Engineer: The target is a CMP/dCMP-type deaminase domain-containing protein: MDSPESQDHKTSMQHALELAKKSPPKPTNFRVGAILVRLEDGHISAEGYTLELPGNTHAEECCLLKLAEEHSTTEEGLEAVMKSPHALYTTVEPCFKRLSGKLPCVERVLRQRSWIKKVYVGVLEPETFVGKNPGRQLLEEGGVEVHYVPGFEEEILAVAAAGHTS

The starting design is a 90-residue minibinder: NNRLLLLILMFKIMEILQDFFPEEILLEFLKMMREIKRLFDQGKFEEAIEAFKKFKEEVVKALEELKEFMEEAYEDFKEIVEEERRKRNQ

Folding the sequences together gives this model.
């Protein structure tokens, strides 16, 4: 419940980071990776990365959409079929707000809070960064714990921005 | 470190902008952000602040709804610069 669990989080974050490397390294794409892990046994139920699916898709979004397809249901139907608690590992925090009106990934995760109980992130955003960002607070208030996995920030951001060239 | 903080800020900005603009416009904004990072890395802080201000103005001109977001991002950038200046004065 201690050191082995901590090493499990780092292994899962490394896995999410490897998925981020599959995202196209376009100049405008910031590459993010995510996995859904069943808490009872560590099974990886879904994997995703930015732009894996059409439509400017986020890594978390891809995880949920692919899992829904696997279960022959919609994203909304996942609560009826997902019986075991899961953790989401994502290289960066789920977006709180999409000013375009598209569904943000914080809300997608909250809609699955009956079975997504924890979110682990590899890049820790400063508390006052980019104005007030209540995404972590909203997740916590909804019963979804948010945890930081240290040691990956520089590599995550290097992979995310790999499409940048001078 | 403040270079890492700047990368995080630029990621957040592009995350928001990607929903609104076609790739051609995003590439123009990315060029502006690369210039800001270049100036910051070179310690040309006054020029970096002015470049960020122009970047903010161009985004807001393209879509007024982004004004509050860009103002907050600009304030965060100025704080990153201020922290780097303090670090250099030690």
């Amino acid at each position: 419940m201690d050191s082995p669990e901590s090493q499990d989080h780092k292994t899962s974050m490394q896995h999410a980071l490897e998925l981020a490397k599959k995202s196209p390294p376009k100049p405008t794409n910031f590459r993010v990776g995510a996995i859904l892990v069943r808490l009872e046994d560590g099974h990886i139920s879904a994997e995703g990365y930015t732009l894996e699916l059409p439509g400017n898709t986020h890594a978390e979004e891809c995880c949920l959409l692919k899992l829904a397809e696997e279960h022959s249901t919609t994203e909304e139907g996942l609560e009826a079929v997902m019986k075991s608690p899961h953790a989401l590992y994502t290289t960066v925090e789920p977006c709180f707000k999409r000013l375009s009106g598209k569904l943000p990934c914080v809300e997608r995760v909250l809609r699955q809070r009956s079975w997504i109980k924890k979110v682990y992130v590899g890049v820790l955003e400063p508390e006052t960064f980019v104005g007030k960002n209540p995404g972590r607070q909203l997740l916590e208030e909804g019963g979804v714990e948010v945890h930081y996995v240290p040691g990956f920030e520089e590599e995550i951001l290097a992979v995310a921005a790999a499409g940048h060239t001078s | 470190n403040n270079r890492l903080l700047l990368l995080i800020l630029m990621f957040k900005i592009m995350e928001i902008l990607q929903d609104f603009f076609p790739e051609e416009i995003l590439l123009e904004f990315l060029k502006m952000m690369r210039e800001i990072k270049r100036l910051f890395d070179q310690g040309k802080f006054e020029e970096a602040i002015e470049a960020f201000k122009k970047f903010k103005e161009e985004v807001v001109k393209a879509l007024e709804e982004l004004k509050e977001f860009m103002e907050e991002a600009y304030e965060d950038f100025k704080e990153i610069v201020e922290e780097e200046r303090r670090k250099r004065n030690q």

How does it sit?

Analyst: Binder helix 1 runs from target E154 and L157, past F30, to the loop around L99. Helix 2 lies against target P27 and T28, and helix 4 against F129 and V130. These structures, and every effect on binding, come from computation rather than experiment.

Engineer: Take K12R, D19E and L26A. K12 pairs with target E125, D19 bonds to N56, R98, S100 and K102, and L26 touches T28. Is predicted binding stronger or weaker?

Analyst: Neither; about equal, so the start remains the reference, the best design so far. R12 and E19 keep salt bridges to target E125 and R98 and add backbone bonds, perhaps offsetting the other lost contacts.

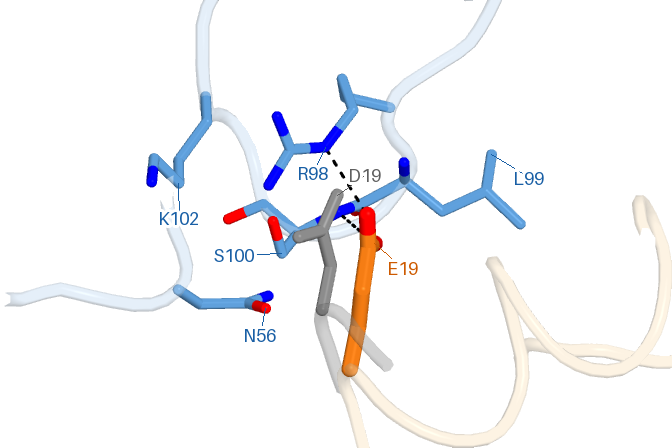
Binder D19E near target N56, R98 and S100, with the old side chain gray, the new one orange and target residues blue. The close-ups each come from a single predicted structure, whose polar contacts are dashed; the text counts only contacts that most of the models share.

Engineer: Next come L4Y, L5M and E72F. L4 rests on target E154 and L157, L5 on P126, and E72 grazes V130 and G131. Is this mutant predicted to bind worse?

Analyst: No, they're comparable, and the reference stays. M5 reaches target F129 and F72 settles on V130 and G131, but binder I8 loses L157, so gains and losses may cancel.

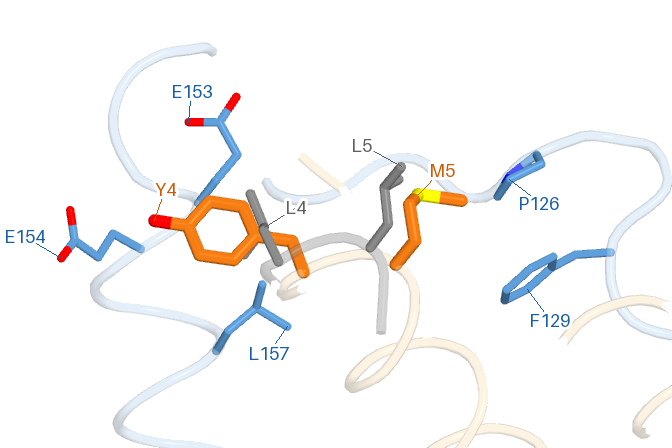
Binder L4Y and L5M near target P126, E154 and L157.

Engineer: L27 covers target P27 and T28, while D76 touches F129 and bonds to V130's backbone. Could L27F with D76A tighten the hold?

Analyst: No, the predicted hold stays similar, and neither is kept. F27 retains only target P27, and A76 hardly reaches V130. The contacts don't explain why this costs so little.

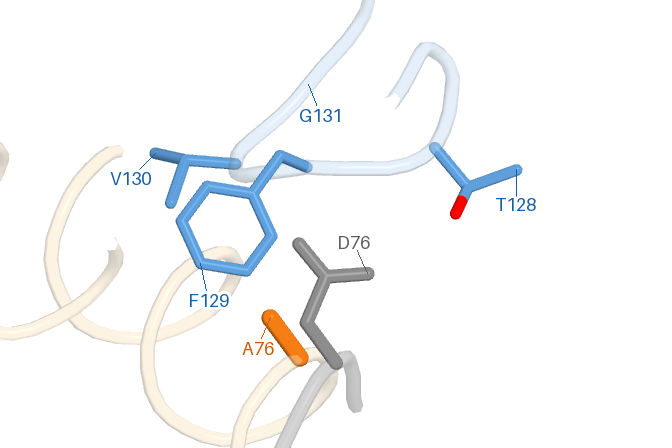
Binder D76A near target F129 and V130.

Engineer: F20 lies on target L99 and S100, and L30 on P27 and H164. Stronger or weaker with F20V and L30A?

Analyst: Much stronger, by prediction, and this becomes the reference. V20 keeps target L99 and A30 keeps P27. Binder D19 loses its K102 salt bridge but gains a bond to L99's backbone. Less bulk may let the helices seat better, though neither change is isolated.

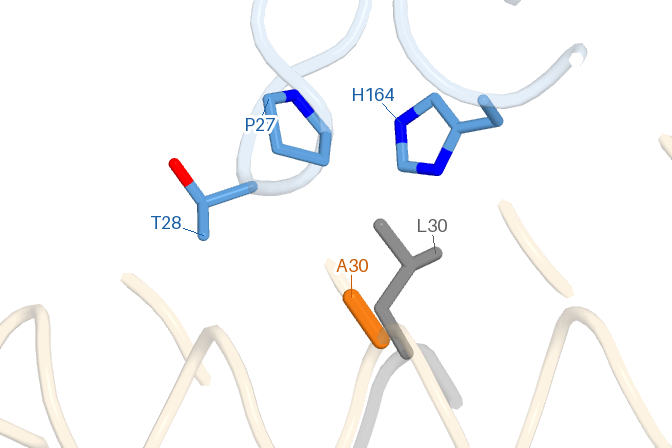
Binder L30A near target P27 and H164.

Engineer: Now L7I, F11T and M14F. L7 touches target L157, F11 meets F30, V32 and V92, and M14 meets T28 and F30. Is binding worse?

Analyst: Yes, it's predicted worse, so they are dropped. I7 and F14 keep their partners, but T11 reaches only target F30. Threonine is probably too small for that hydrophobic patch.

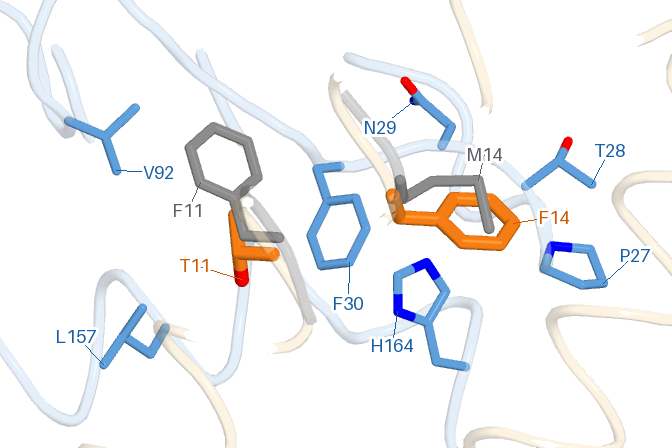
Binder M14F and F11T near target T28, F30 and V92.

Engineer: E23 skims target T28, L26 rests on it, and A30 touches P27. Could E23D, L26R and A30L grip tighter?

Analyst: No, the modelled grip loosens, and the reference stands. R26 bonds to target T28 and L30 regains H164, but binder I8 loses L157 and M14 loses T28. Added bulk may shift helix 1.

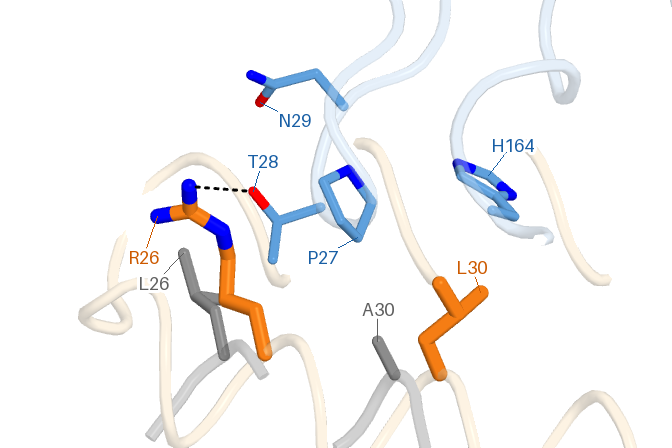
Binder L26R and A30L near target P27, T28 and H164.

Engineer: L5, L9 and R34 touch target P126, F129 and H164, respectively. Which way does binding go with L5M, L9V and R34E?

Analyst: Far weaker, as computed, and nothing is kept. No reliable bound arrangement emerges, so contacts offer no explanation. L5M was tolerated earlier, which casts suspicion on the shorter valine or the charge reversal.

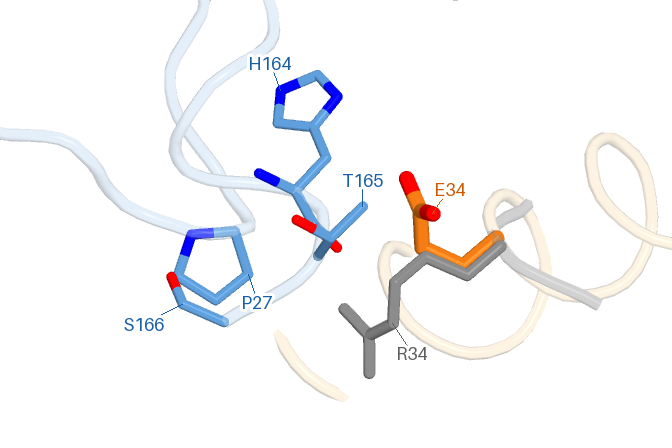
Binder R34E near target H164 and S166.

Engineer: L4 lies against target E154 and L157, and D76 against F129 and V130. Do L4N and D76N make binding worse?

Analyst: No, it's predicted better, giving a new reference. N4 and binder N1 hydrogen-bond to target E154, while N76 bonds to the backbones of T128 and V130. Asparagine can both donate and accept hydrogen bonds, which plausibly suits these sites.

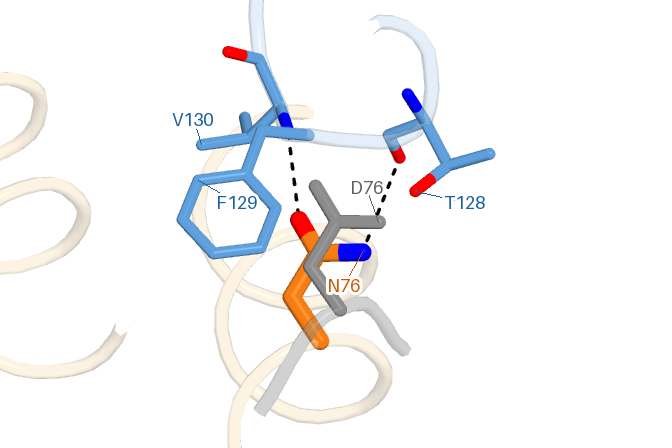
Binder D76N near target T128, F129 and V130.

Engineer: K12 pairs with target E125, and E72 and A73 touch V130. Could K12R, E72D and A73S strengthen the hold?

Analyst: No, the expected hold is far looser, so we discard them. R12 keeps its salt bridge, but D72, S73 and binder F69 all lose target V130, and N76 loses T128 and F129. Since K12R was tolerated before, a loosened helix 4 is the likelier cause.

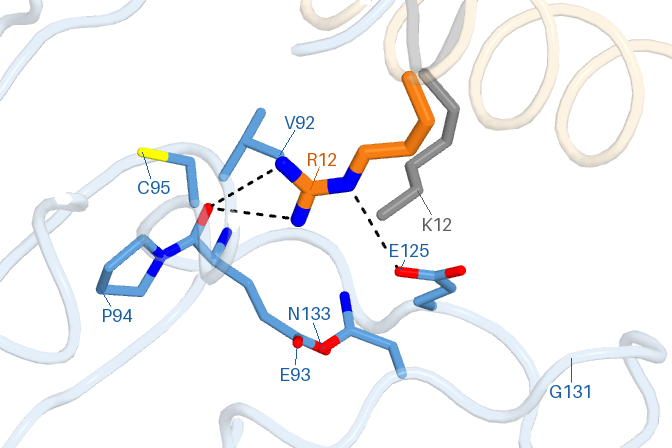
Binder K12R near target E93 and E125.

Engineer: F11 sits on target F30, V32 and V92, and I16 on L99. With F11H and I16M, stronger or weaker?

Analyst: Weaker in the prediction; the reference is unchanged. M16 keeps target L99, while the more polar H11 loses V32. That may contribute, but the pair doesn't isolate it.

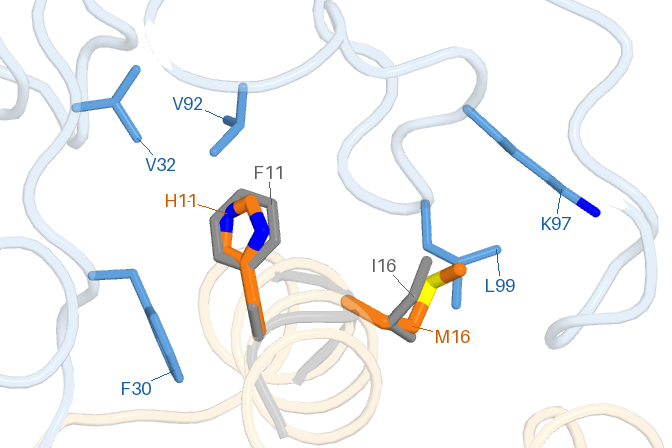
Binder F11H and I16M near target F30, V32 and L99.

Engineer: Consider E15Q, I16M and E79I. E15 touches target H58, I16 touches L99, and E79 has no lasting partner. Is this mutant worse?

Analyst: No, it's computed to bind better and becomes the reference. Q15 keeps target H58, M16 spans K97 and L99, and I79 brushes T128 and V130. Removing two negative charges may help against this acidic target, though the credit is shared.

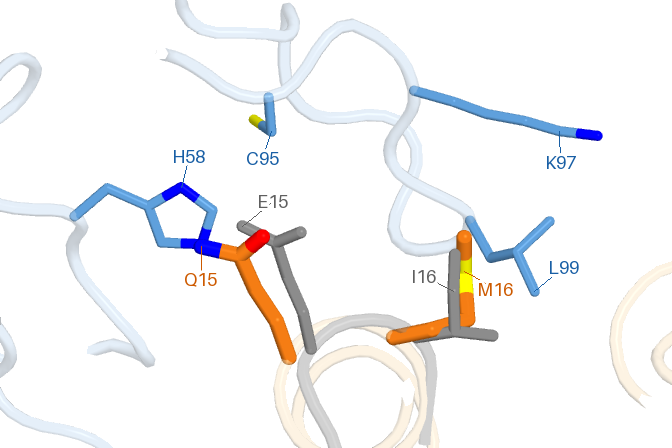
Binder I16M and E15Q near target H58, K97 and L99.

Engineer: I8 contacts target V123, P126 and L157, E23 bonds to T28, and L27 covers P27 and T28. Could I8L, E23N and L27D bind tighter?

Analyst: No, looser by prediction, so none is kept. L8 trades target P126 and L157 for E125 and F129, N23 lets go, and D27 only grazes T28. Helix 2's reduced coverage may be responsible.

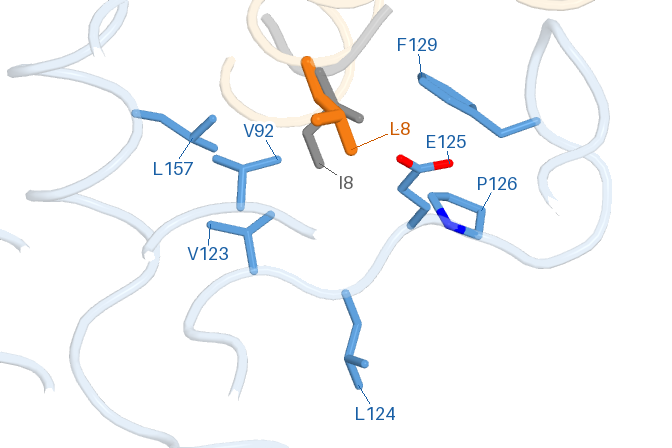
Binder I8L near target V123, F129 and L157.

Engineer: N1 barely reaches target E154, M14 lies on T28 and F30, and Q15 on H58. Stronger or weaker with N1Y, M14A and Q15Y?

Analyst: Predicted much weaker, and the reference stays. Y1 finds no steady partner and Y15 keeps target H58, but A14 and binder E23 both lose T28. Alanine may leave a gap, or tyrosine may crowd H58.

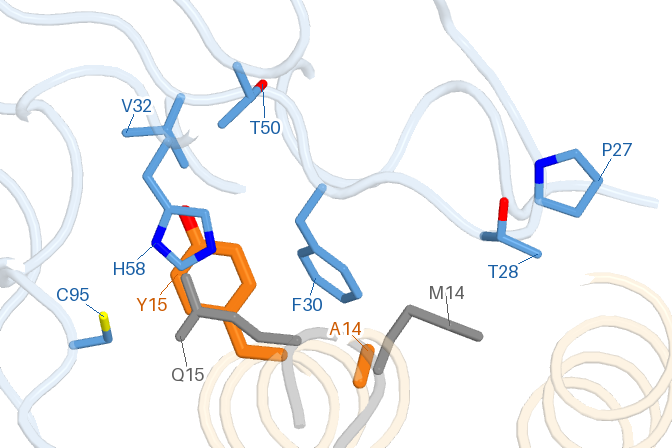
Binder Q15Y and M14A near target T28, F30 and H58.

Engineer: N4 bonds to target E154 and touches L157, while I79 skims T128 and V130. Is binding worse with N4A and I79N?

Analyst: Yes, the model has it worse, and both are dropped. N79 makes no stable contact. A4 loses the bond to target E154 and scarcely touches L157, suggesting alanine is too short here.

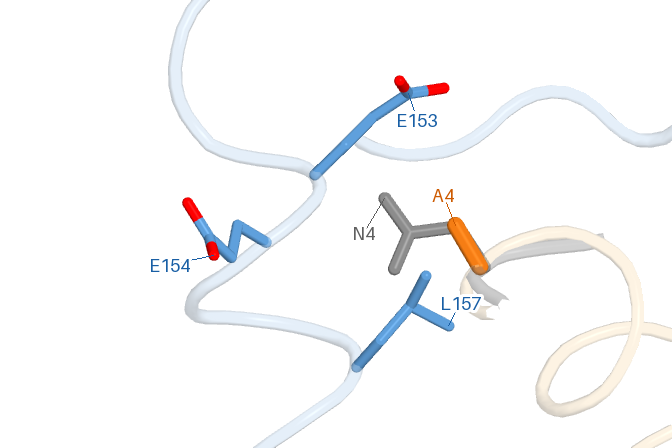
Binder N4A near target E154 and L157.

Engineer: F11 covers target F30, V32 and V92, R34 touches H164 and S166, and F45 has no steady partner. Could F11H, R34M and F45L improve the grip?

Analyst: No, the predicted grip is similar, so the reference remains. M34 keeps target H164 and L45 stays off the interface. H11 again loses V32, so that loss needn't always be costly.

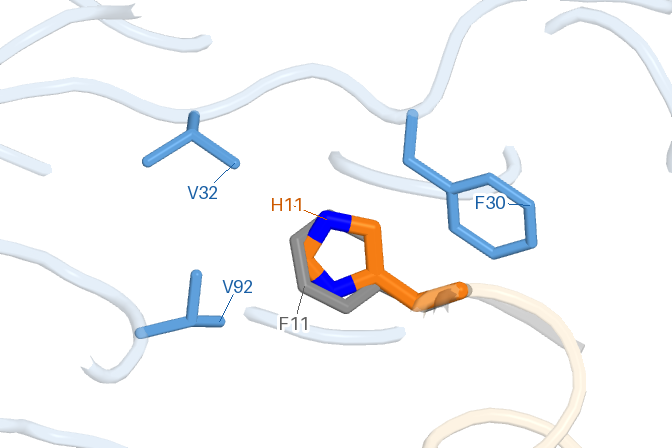
Binder F11H near target F30, V32 and V92.

Engineer: L5 touches target P126, A62 lacks a regular partner, and I79 brushes T128 and V130. Do L5D, A62K and I79T make binding stronger or weaker?

Analyst: Stronger, as modelled, and all are carried forward. D5 keeps target P126, K62 makes no lasting contact, and T79 grazes T128. Binder I8 gains E125 and K12 bonds to G131's backbone, so the benefit may be indirect.

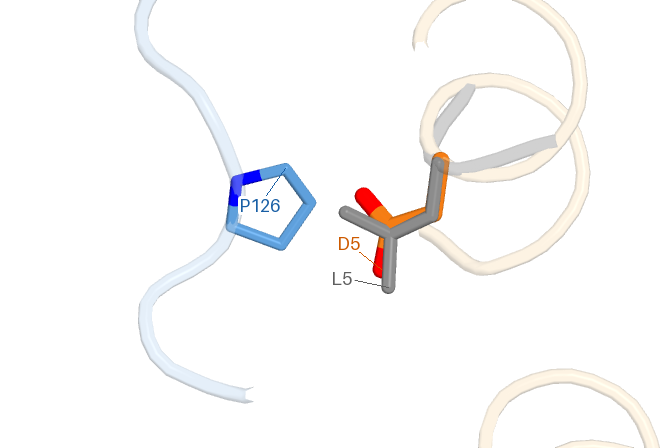
Binder L5D near target P126.

Engineer: D5 touches target P126, D19 bonds to N56, R98 and L99, and N76 bonds to V130. Is the mutant with D5E, D19S and N76Q worse?

Analyst: Yes, far worse by prediction, and the reference holds. E5 moves to target F129, and Q76 loses the V130 bond. S19 makes backbone bonds but loses N56 and the R98 salt bridge. Glutamate kept that bridge and was tolerated, so the charge probably matters.

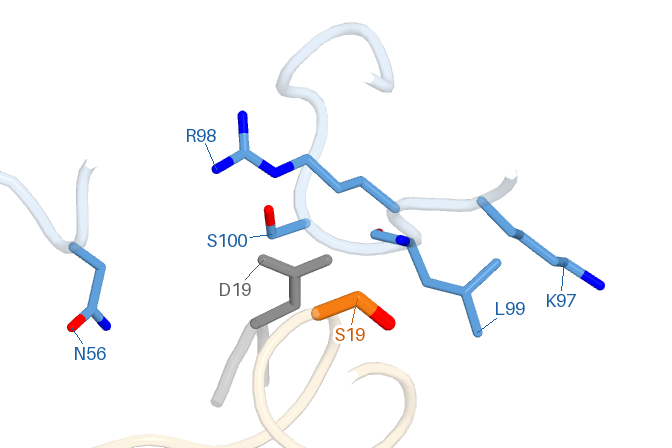
Binder D19S near target N56, R98 and L99.

Engineer: Which design is best overall?

Analyst: The one carrying L4N, L5D, E15Q, I16M, F20V, L30A, A62K, D76N and E79T. It has a confidently modelled interface and is predicted to bind far better than the start: NNRNDLLILMFKIMQMLQDVFPEEILLEFAKMMREIKRLFDQGKFEEAIEAFKKFKEEVVKKLEELKEFMEEAYENFKTIVEEERRKRNQ

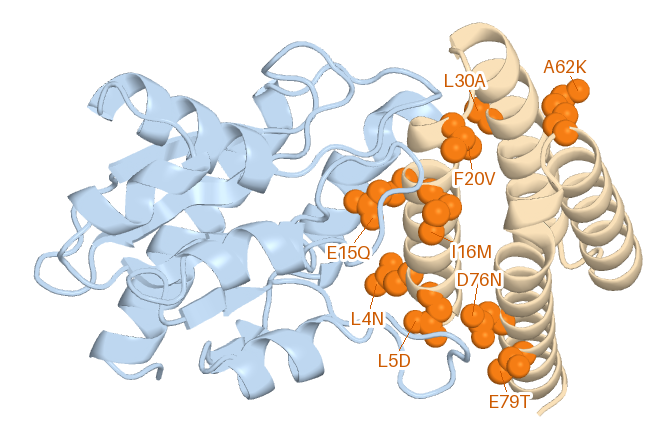
The whole final complex, with the target pale blue, the binder pale orange and side chains that differ from the start as orange spheres.

Engineer: What does this target want from a binder?

Analyst: With changes always grouped, single positions remain inferences. The predictions favor a hydrophobic face on helix 1: L7 and I8 against target L157, a ring at 11 against F30 and V92, and a sizeable residue at 14 over T28. Around it, they favor a positive residue at 12 for target E125, an acid at 19 for R98, and asparagines at 4 and 76 for E154 and the V130 backbone. Compact residues suit 20 and 30, beside target L99 and P27. They disfavor combinations that shrink 11 or 14, uncover target P27 and T28, remove the acid at 19, or put short polar residues at 72 and 73 beside V130.